Mutating a minibinder against a bacterial FHA domain-containing protein

Target sequence: MKRREETMPKLSISGDNGKNKEIPLPPQNFHIGRNEKNDLVLPDKTVSRQHARLLFNSDLHLWQIENLSTTNPVFHNDKQLVKPSLLFDQDVIEIGIYTLTFADDERLSDE

Starting binder sequence: EIKVKAFVEGNYLIAQIVDRNGNEYEYRIPISESMVVSPKLLNLIAQGIKFYLETSADGGEPEDEEIYRIIRDYLRRYAR

Here is the predicted structure of the unmutated complex.
């Protein structure tokens, strides 16, 4: 049985044969791309070998996403990502045919 | 340089922005009487807004809904 950390965010993935996956994000650089050396491998021709990076910005206490591809876009909430952008709970990321949802489920509010 | 300040005035969180061209923007977000917003949290909010504006493709004209989203997310997670 895996122990779940309360502050660890996750990525939910769709767009590959309809199967949903959840992948935890440890507090370190997290690389996404077609190449098998990425932390998340999206094996489709619409994805660059090294396509995107998620990282925790310790100065801001927030996650951010960067497009590492010079030729293929990343969309963040329907806007093409040009520079690093902040990620908030339930943000949607589009990479090639894949749609990813960022979940940061630290819940402290009763409101 | 983009400048952002965040502070509490009465029952409002105030964010004031000066963009690279000197244009000024102000956002006022009601907060509950019971909400505690520390100086550290105010600084995080200001820095988060500044980061968003600095990384915007068009040189940093704020989108109101993005400013509100940044502020509300910080408050939800870290305000007491």
């Amino acid at each position: 049985m895996k122990r779940r950390e309360e502050t660890m965010p996750k990525l939910s993935i769709s767009g590959d044969n309809g199967k949903n996956k959840e992948i935890p994000l440890p507090p370190q650089n997290f690389h996404i791309g077609r190449n098998e050396k990425n932390d998340l491998v999206l094996p489709d021709k619409t994805v660059s070998r090294q396509h995107a990076r998620l990282l925790f910005n310790s100065d801001l206490h927030l996650w951010q996403i960067e497009n590492l591809s010079t030729t293929n876009p990343v969309f963040h909430n329907d806007k093409q990502l040009v520079k690093p952008s902040l990620l908030f709970d339930q943000d949607v990321i589009e990479i090639g045919i894949y749609t990813l949802t960022f979940a940061d489920d630290e819940r402290l509010s009763d409101e | 340089e983009i400048k952002v300040k965040a502070f509490v005035e009465g029952n409002y969180l105030i964010a004031q922005i000066v963009d690279r061209n000197g244009n000024e923007y102000e956002y006022r977000i009601p907060i509950s009487e019971s909400m505690v917003v520390s100086p550290k949290l105010l600084n995080l909010i200001a820095q988060g807004i500044k980061f968003y504006l600095e990384t915007s493709a068009d040189g940093g004209e704020p989108e109101d809904e993005e400013i509100y989203r940044i502020i509300r997310d910080y408050l939800r997670r870290y305000a007491r």

The site on this FHA domain-containing protein combines nonpolar residues (Leu60, Leu62, Pro84, Leu86, Phe88) with charged ones (Lys79, Asp91, Asp104). The 80-residue minibinder meets it with two helices and a loop. All structures and binding outcomes here are predictions, with no measurements behind them. Each round mutates the parent, the best binder so far.

1. How does the Arg69His, Arg76Ala variant compare with the parent? Result: Its predicted affinity falls short, and no reliable pose emerges. In the parent's second helix, Arg69 lies against target Phe88 and forms a salt bridge with target Asp91, while Arg76 only grazes the target. Histidine, shorter and mostly neutral, probably cannot keep that bridge, though either mutation could contribute.

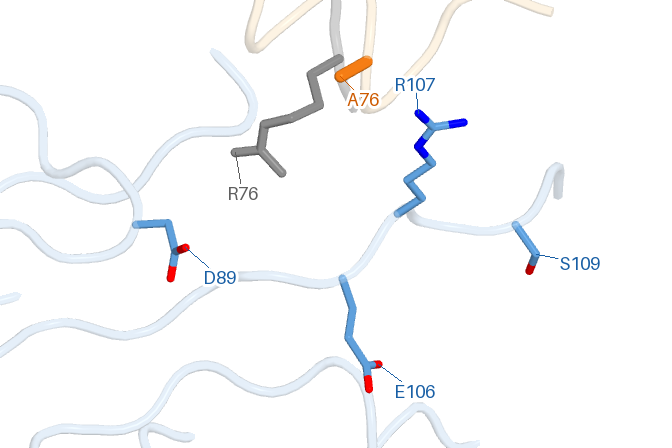
Arg76Ala near target Asp89, Glu106 and Arg107, with the old side chain gray, the new one orange and target residues blue. The close-ups each come from a single predicted structure, whose polar contacts are dashed; the description keeps to bonds found in a majority of the models.

2. Do Gly48Tyr and Phe51Leu leave binding intact? Result: No, predicted binding is greatly impaired, and the pose becomes uncertain. In the parent's first helix, Gly48 skims target Leu60 and Leu86, and Phe51 rests on both, plus target Pro84 and Ser85. A tyrosine may not fit where glycine sat, but this pair cannot separate crowding from loss of the phenyl ring.

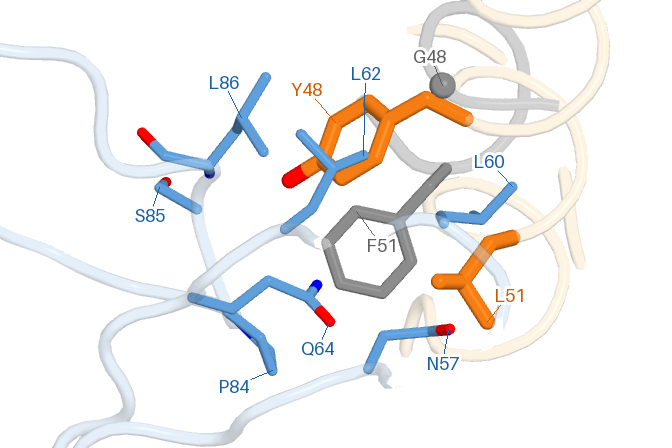
Gly48Tyr and Phe51Leu beside target Leu60, Pro84 and Leu86.

3. What's the verdict on Glu63Lys with Arg69Lys? Result: Unfavourable, with weaker predicted binding and no dependable pose. The parent's loop residue Glu63 pairs with target Lys79, so lysine here would set like charges together. Lys69 stays positive but lacks arginine's flat, far-reaching tip for target Phe88 and Asp91.

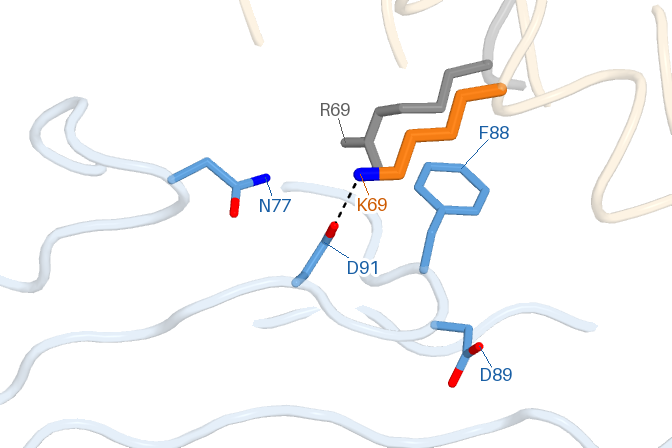
Arg69Lys near target Phe88 and Asp91.

4. Does binding get worse or better with Phe51His and Arg77Thr? Result: Much worse, the prediction suggests, with no trustworthy pose. Histidine brings polarity to the largely nonpolar patch under Phe51. In the second helix, threonine gives up Arg77's salt bridge to target Asp104 and probably its hydrogen bond to the target His61 backbone. Either could matter.

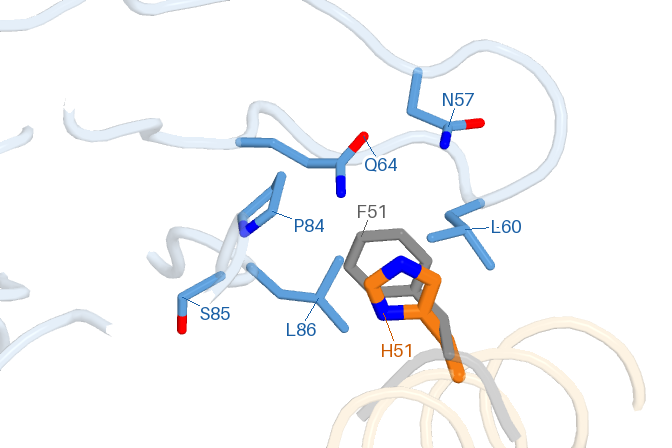
Phe51His among target Leu60, Pro84 and Leu86.

5. Could Asp73Tyr boost affinity? Result: Yes, it is predicted to, and this variant becomes the parent. Asp73, in the second helix, only leaned on target Phe88. Tyrosine covers target Leu62 as well and hydrogen-bonds to the target His61 backbone. A ring likely suits this greasy surface better than a carboxylate. The pose also shifts, bringing binder Ile70 onto target Leu86 and binder Asp58 into a salt bridge with target Lys83.

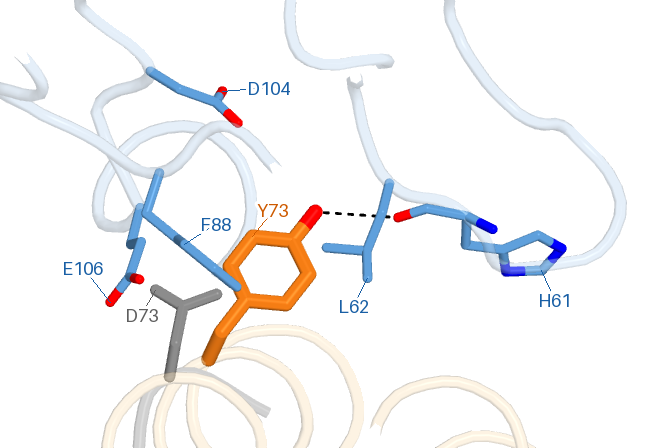
Asp73Tyr beside target His61, Leu62 and Phe88.

6. How does the Gln47Ile, Arg69His variant compare with the parent? Result: It falls far short in predicted affinity and has no convincing pose. Gln47, in the first helix, only brushes target Leu60. Suspicion again falls on losing Arg69's hold on target Phe88 and Asp91, although the branched isoleucine may add to the damage.

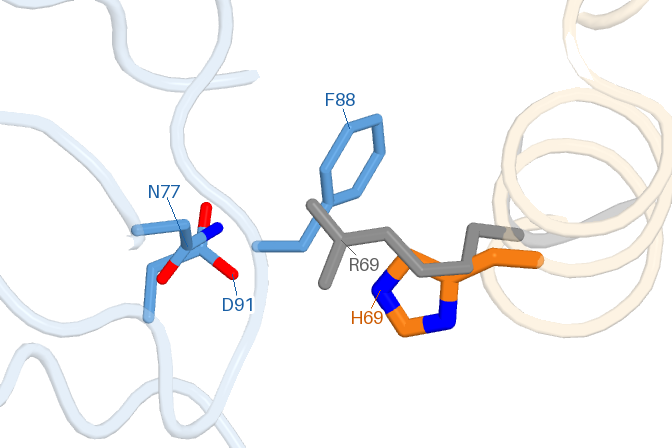
Arg69His near target Phe88 and Asp91.

7. Do Lys40Glu and Arg77Leu leave binding intact? Result: Yes, predicted binding improves, and both carry forward. In the first helix, Lys40 had no lasting contact, whereas Glu40 touches target Met1 and hydrogen-bonds to its backbone. Leu77 trades the target Asp104 salt bridge for packing on target Arg3 and a backbone hydrogen bond with target Arg4. Binder Leu41 and Leu44 also reach target Met1, and Gln47 settles on target Leu60. Shedding positive charge may ease approach to the target's basic N-terminus, but neither mutation can be credited alone.

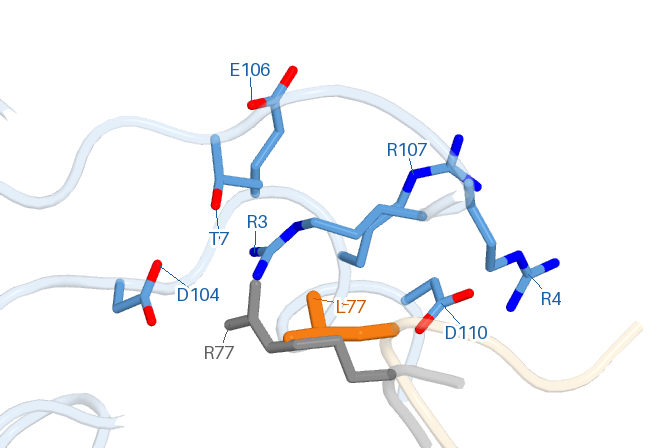
Arg77Leu near target Arg3, Arg4 and Asp104.

8. What's the verdict on Leu41Thr with Phe51Leu? Result: Favourable, with stronger predicted binding, so both enter the parent. In the first helix, Thr41 lets go of target Met1, as do binder Leu44 and Tyr78. Leu51 keeps target Leu60 and Gln64 but loses target Leu62 and Leu86. Binder Asp58 swaps packing on target Lys83 for a backbone hydrogen bond. These mostly lost contacts do not explain the gain. Leucine is evidently acceptable here, which points toward Gly48Tyr as the trouble in round 2, though the parent differed.

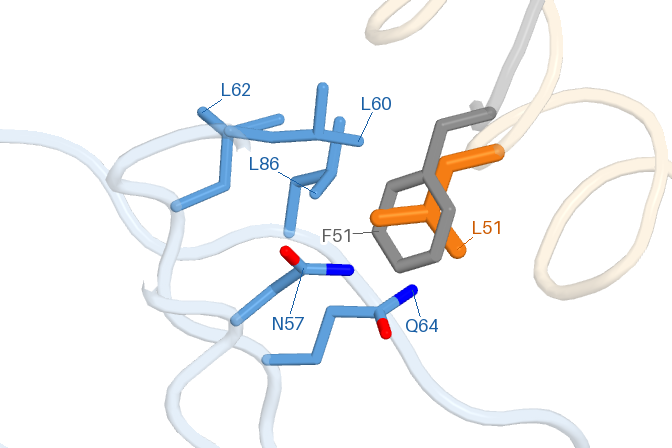
Phe51Leu among target Leu60, Leu62, Gln64 and Leu86.

9. Does binding get worse or better with Gln16Asn and Thr55Val? Result: Most likely neither, by prediction, so the parent stays. Position 16, on a strand, has no stable target contact either way. In the first helix, valine lacks the hydroxyl for Thr55's hydrogen bond to target Gln64 but nestles against target Pro84, perhaps an even trade. Binder Leu51 leaves target Gln64, and Asp58 returns to a salt bridge with target Lys83.

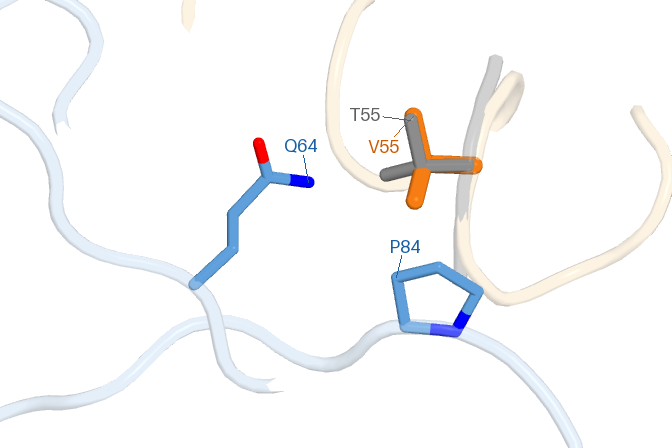
Thr55Val between target Gln64 and Pro84.

10. Could Thr55Asp with Arg69Met boost affinity? Result: No, predicted binding drops sharply, and no firm pose is found. Methionine cannot form Arg69's salt bridge with target Asp91. Aspartate puts a charge beside target Gln64 and Pro84, where neutral threonine and valine both fit. Both changes are plausible causes.

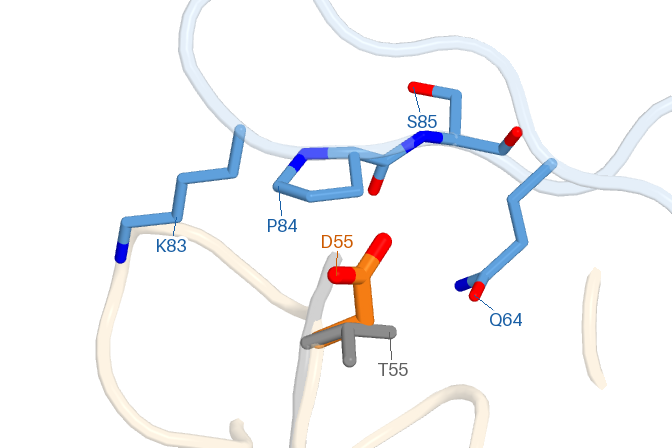
Thr55Asp, laid onto the parent's pose, near target Gln64, Lys83 and Pro84.

11. How does the Glu40Asp, Glu66Lys variant compare with the parent? Result: Its predicted affinity is far lower. Position 40 now has no lasting contact with either side chain. Glu66, in the second helix, grazes target Phe88, while Lys66 holds no steady contact. Binder Leu51 loses target Gln64, and Asp58 its hydrogen bond to target Lys83. These small changes hardly explain so large a drop.

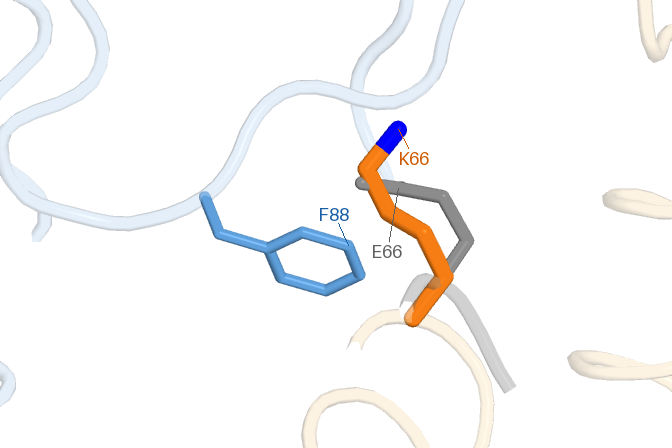
Glu66Lys near target Phe88.

12. Do Glu63Lys and Ile70Tyr leave binding intact? Result: No, predicted binding suffers badly, and the pose is unresolved. Lysine again removes the loop's salt bridge to target Lys79. Ile70, in the second helix, fits against target Leu86 and Phe88, where tyrosine may be too bulky.

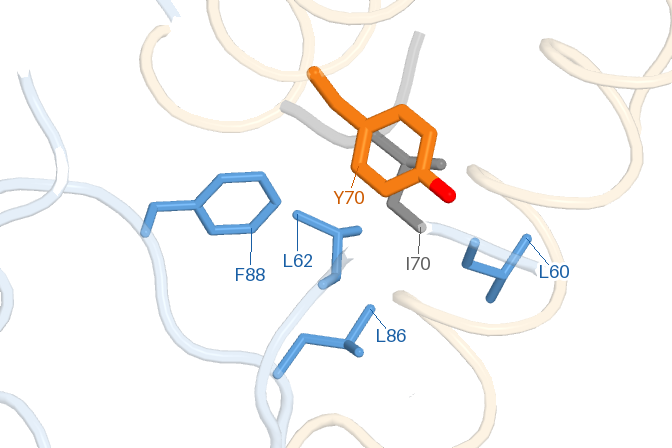
Ile70Tyr beside target Leu86 and Phe88.

13. What's the verdict on Glu40Val with Leu51Glu? Result: Unfavourable, with much weaker predicted binding. Val40, like Glu40, has no steady partner. Glu51 still touches target Leu60 but loses target Gln64. Placing a carboxylate against a leucine is the likelier cost, consistent with polar histidine in round 4, though neither is tested alone.

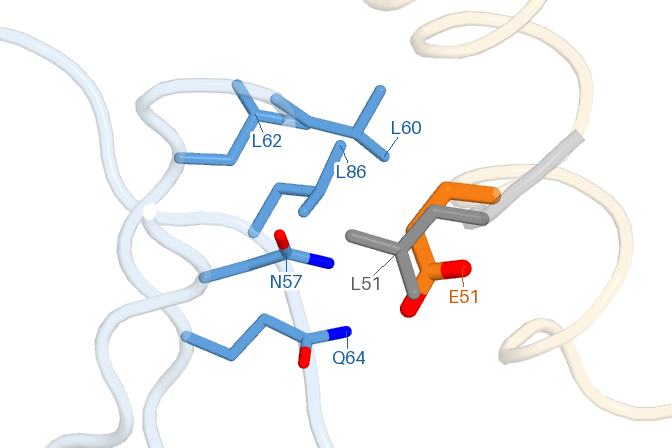
Leu51Glu near target Leu60 and Gln64.

14. Does binding get worse or better with Glu40Gln and Leu44Ile? Result: Most likely neither, as modelled, and the parent is kept. Gln40 remains free of steady contacts. In the first helix, Ile44 rests on target Leu60 just as Leu44 does, so either nonpolar shape seems to serve.

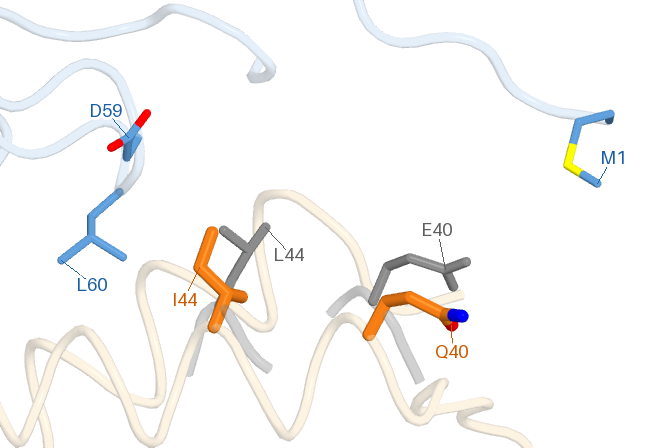
Leu44Ile and Glu40Gln with target Met1, Asp59 and Leu60.

15. Could Tyr73Phe with Tyr78Leu boost affinity? Result: No, predicted binding stays about level, so neither is adopted. Phe73 loses the hydrogen bond to the target His61 backbone but packs against target His61, Leu62 and Phe88, suggesting that the ring matters more than the hydroxyl. Position 78, late in the second helix, is marginal with either side chain. Binder Leu77 gains contact with target His61.

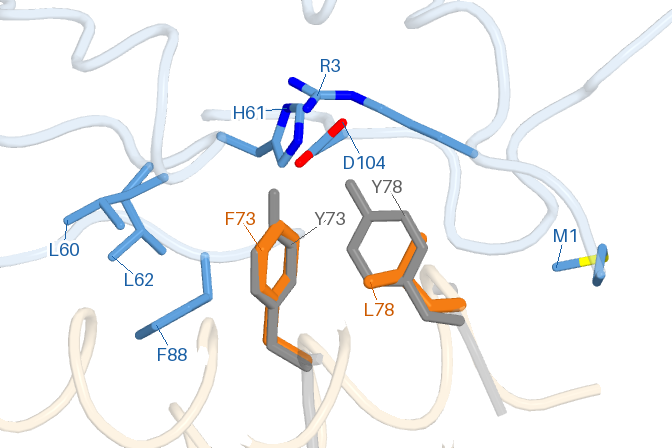
Tyr73Phe and Tyr78Leu near target His61, Leu62 and Phe88.

16. How does the Arg69Lys, Tyr73Asp variant compare with the parent? Result: It falls far short in predicted affinity, with no credible pose. Aspartate undoes round 5, taking the ring off target Leu62 and Phe88. Lysine may also hold target Phe88 and Asp91 less well than arginine.

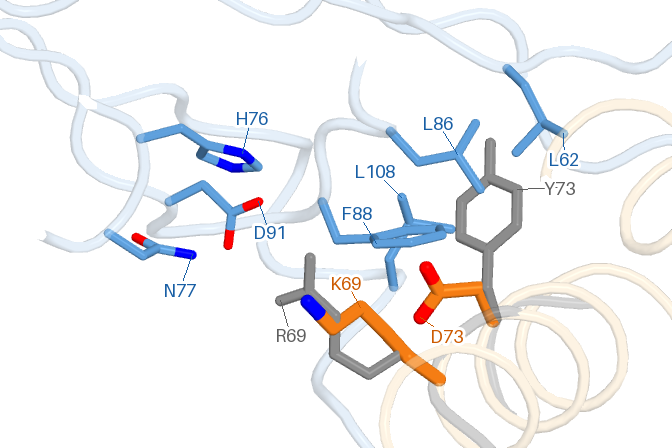
Arg69Lys and Tyr73Asp, laid onto the parent's pose, near target Leu62, Phe88 and Asp91.

17. Do Tyr73Phe and Arg76Glu leave binding intact? Result: Yes, predicted binding is essentially untouched, and the parent stands. Phe73 again covers target His61, Leu62 and Phe88, while binder Tyr78 gains a hydrogen bond to target His61. Glu76 loses only a glancing touch on target Leu108. Tolerance of this charge reversal hints that Arg69His drove the loss in round 1.

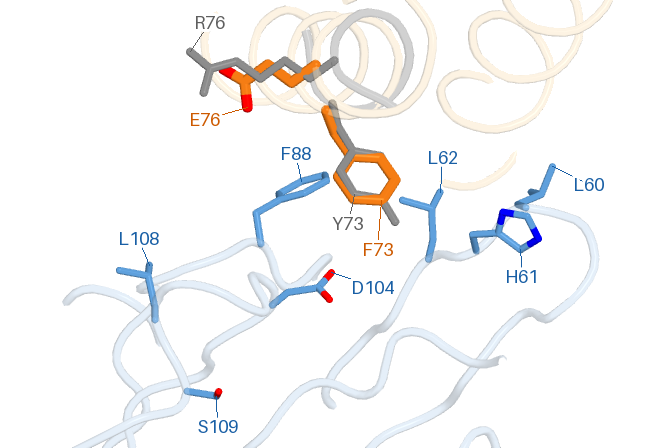
Tyr73Phe and Arg76Glu near target His61, Leu62, Phe88 and Leu108.

The best design overall comes from round 8 and carries Lys40Glu, Leu41Thr, Phe51Leu, Asp73Tyr and Arg77Leu. It is predicted to bind far better than the start, with a confidently modelled interface.

Final binder sequence: EIKVKAFVEGNYLIAQIVDRNGNEYEYRIPISESMVVSPETLNLIAQGIKLYLETSADGGEPEDEEIYRIIRYYLRLYAR

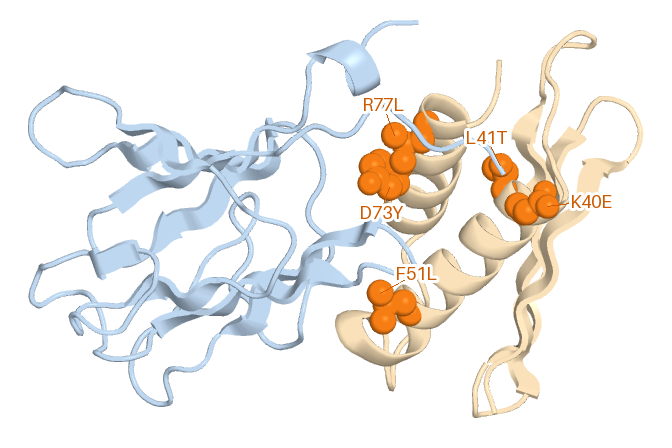
The final complex, with the target pale blue, the binder pale orange and side chains that differ from the start as orange spheres.

What does this target want from a binder? The predictions favor nonpolar cover for its Leu60, Leu62, Leu86 and Phe88. Best supported is an aromatic ring at binder position 73, either tyrosine or phenylalanine. Around it, they favor leucine or isoleucine at 44, leucine at 51, isoleucine at 70 and a small neutral residue at 55. Binder Tyr52 and Tyr74, never varied, complete the cover, and Leu77 rests on target Arg4 and Leu108.

The predictions also favor keeping the salt bridges from binder Arg69 to target Asp91 and from binder Glu63 to target Lys79. Every variant replacing either fares worse, though always with a second mutation. Binder positions 16, 76 and 78 appear more forgiving. The changes to avoid, judging mostly from paired mutations, are bulk at 48 or 70, polar side chains at 51, negative charge at 55 or 73, and lysine at 63 or possibly 66.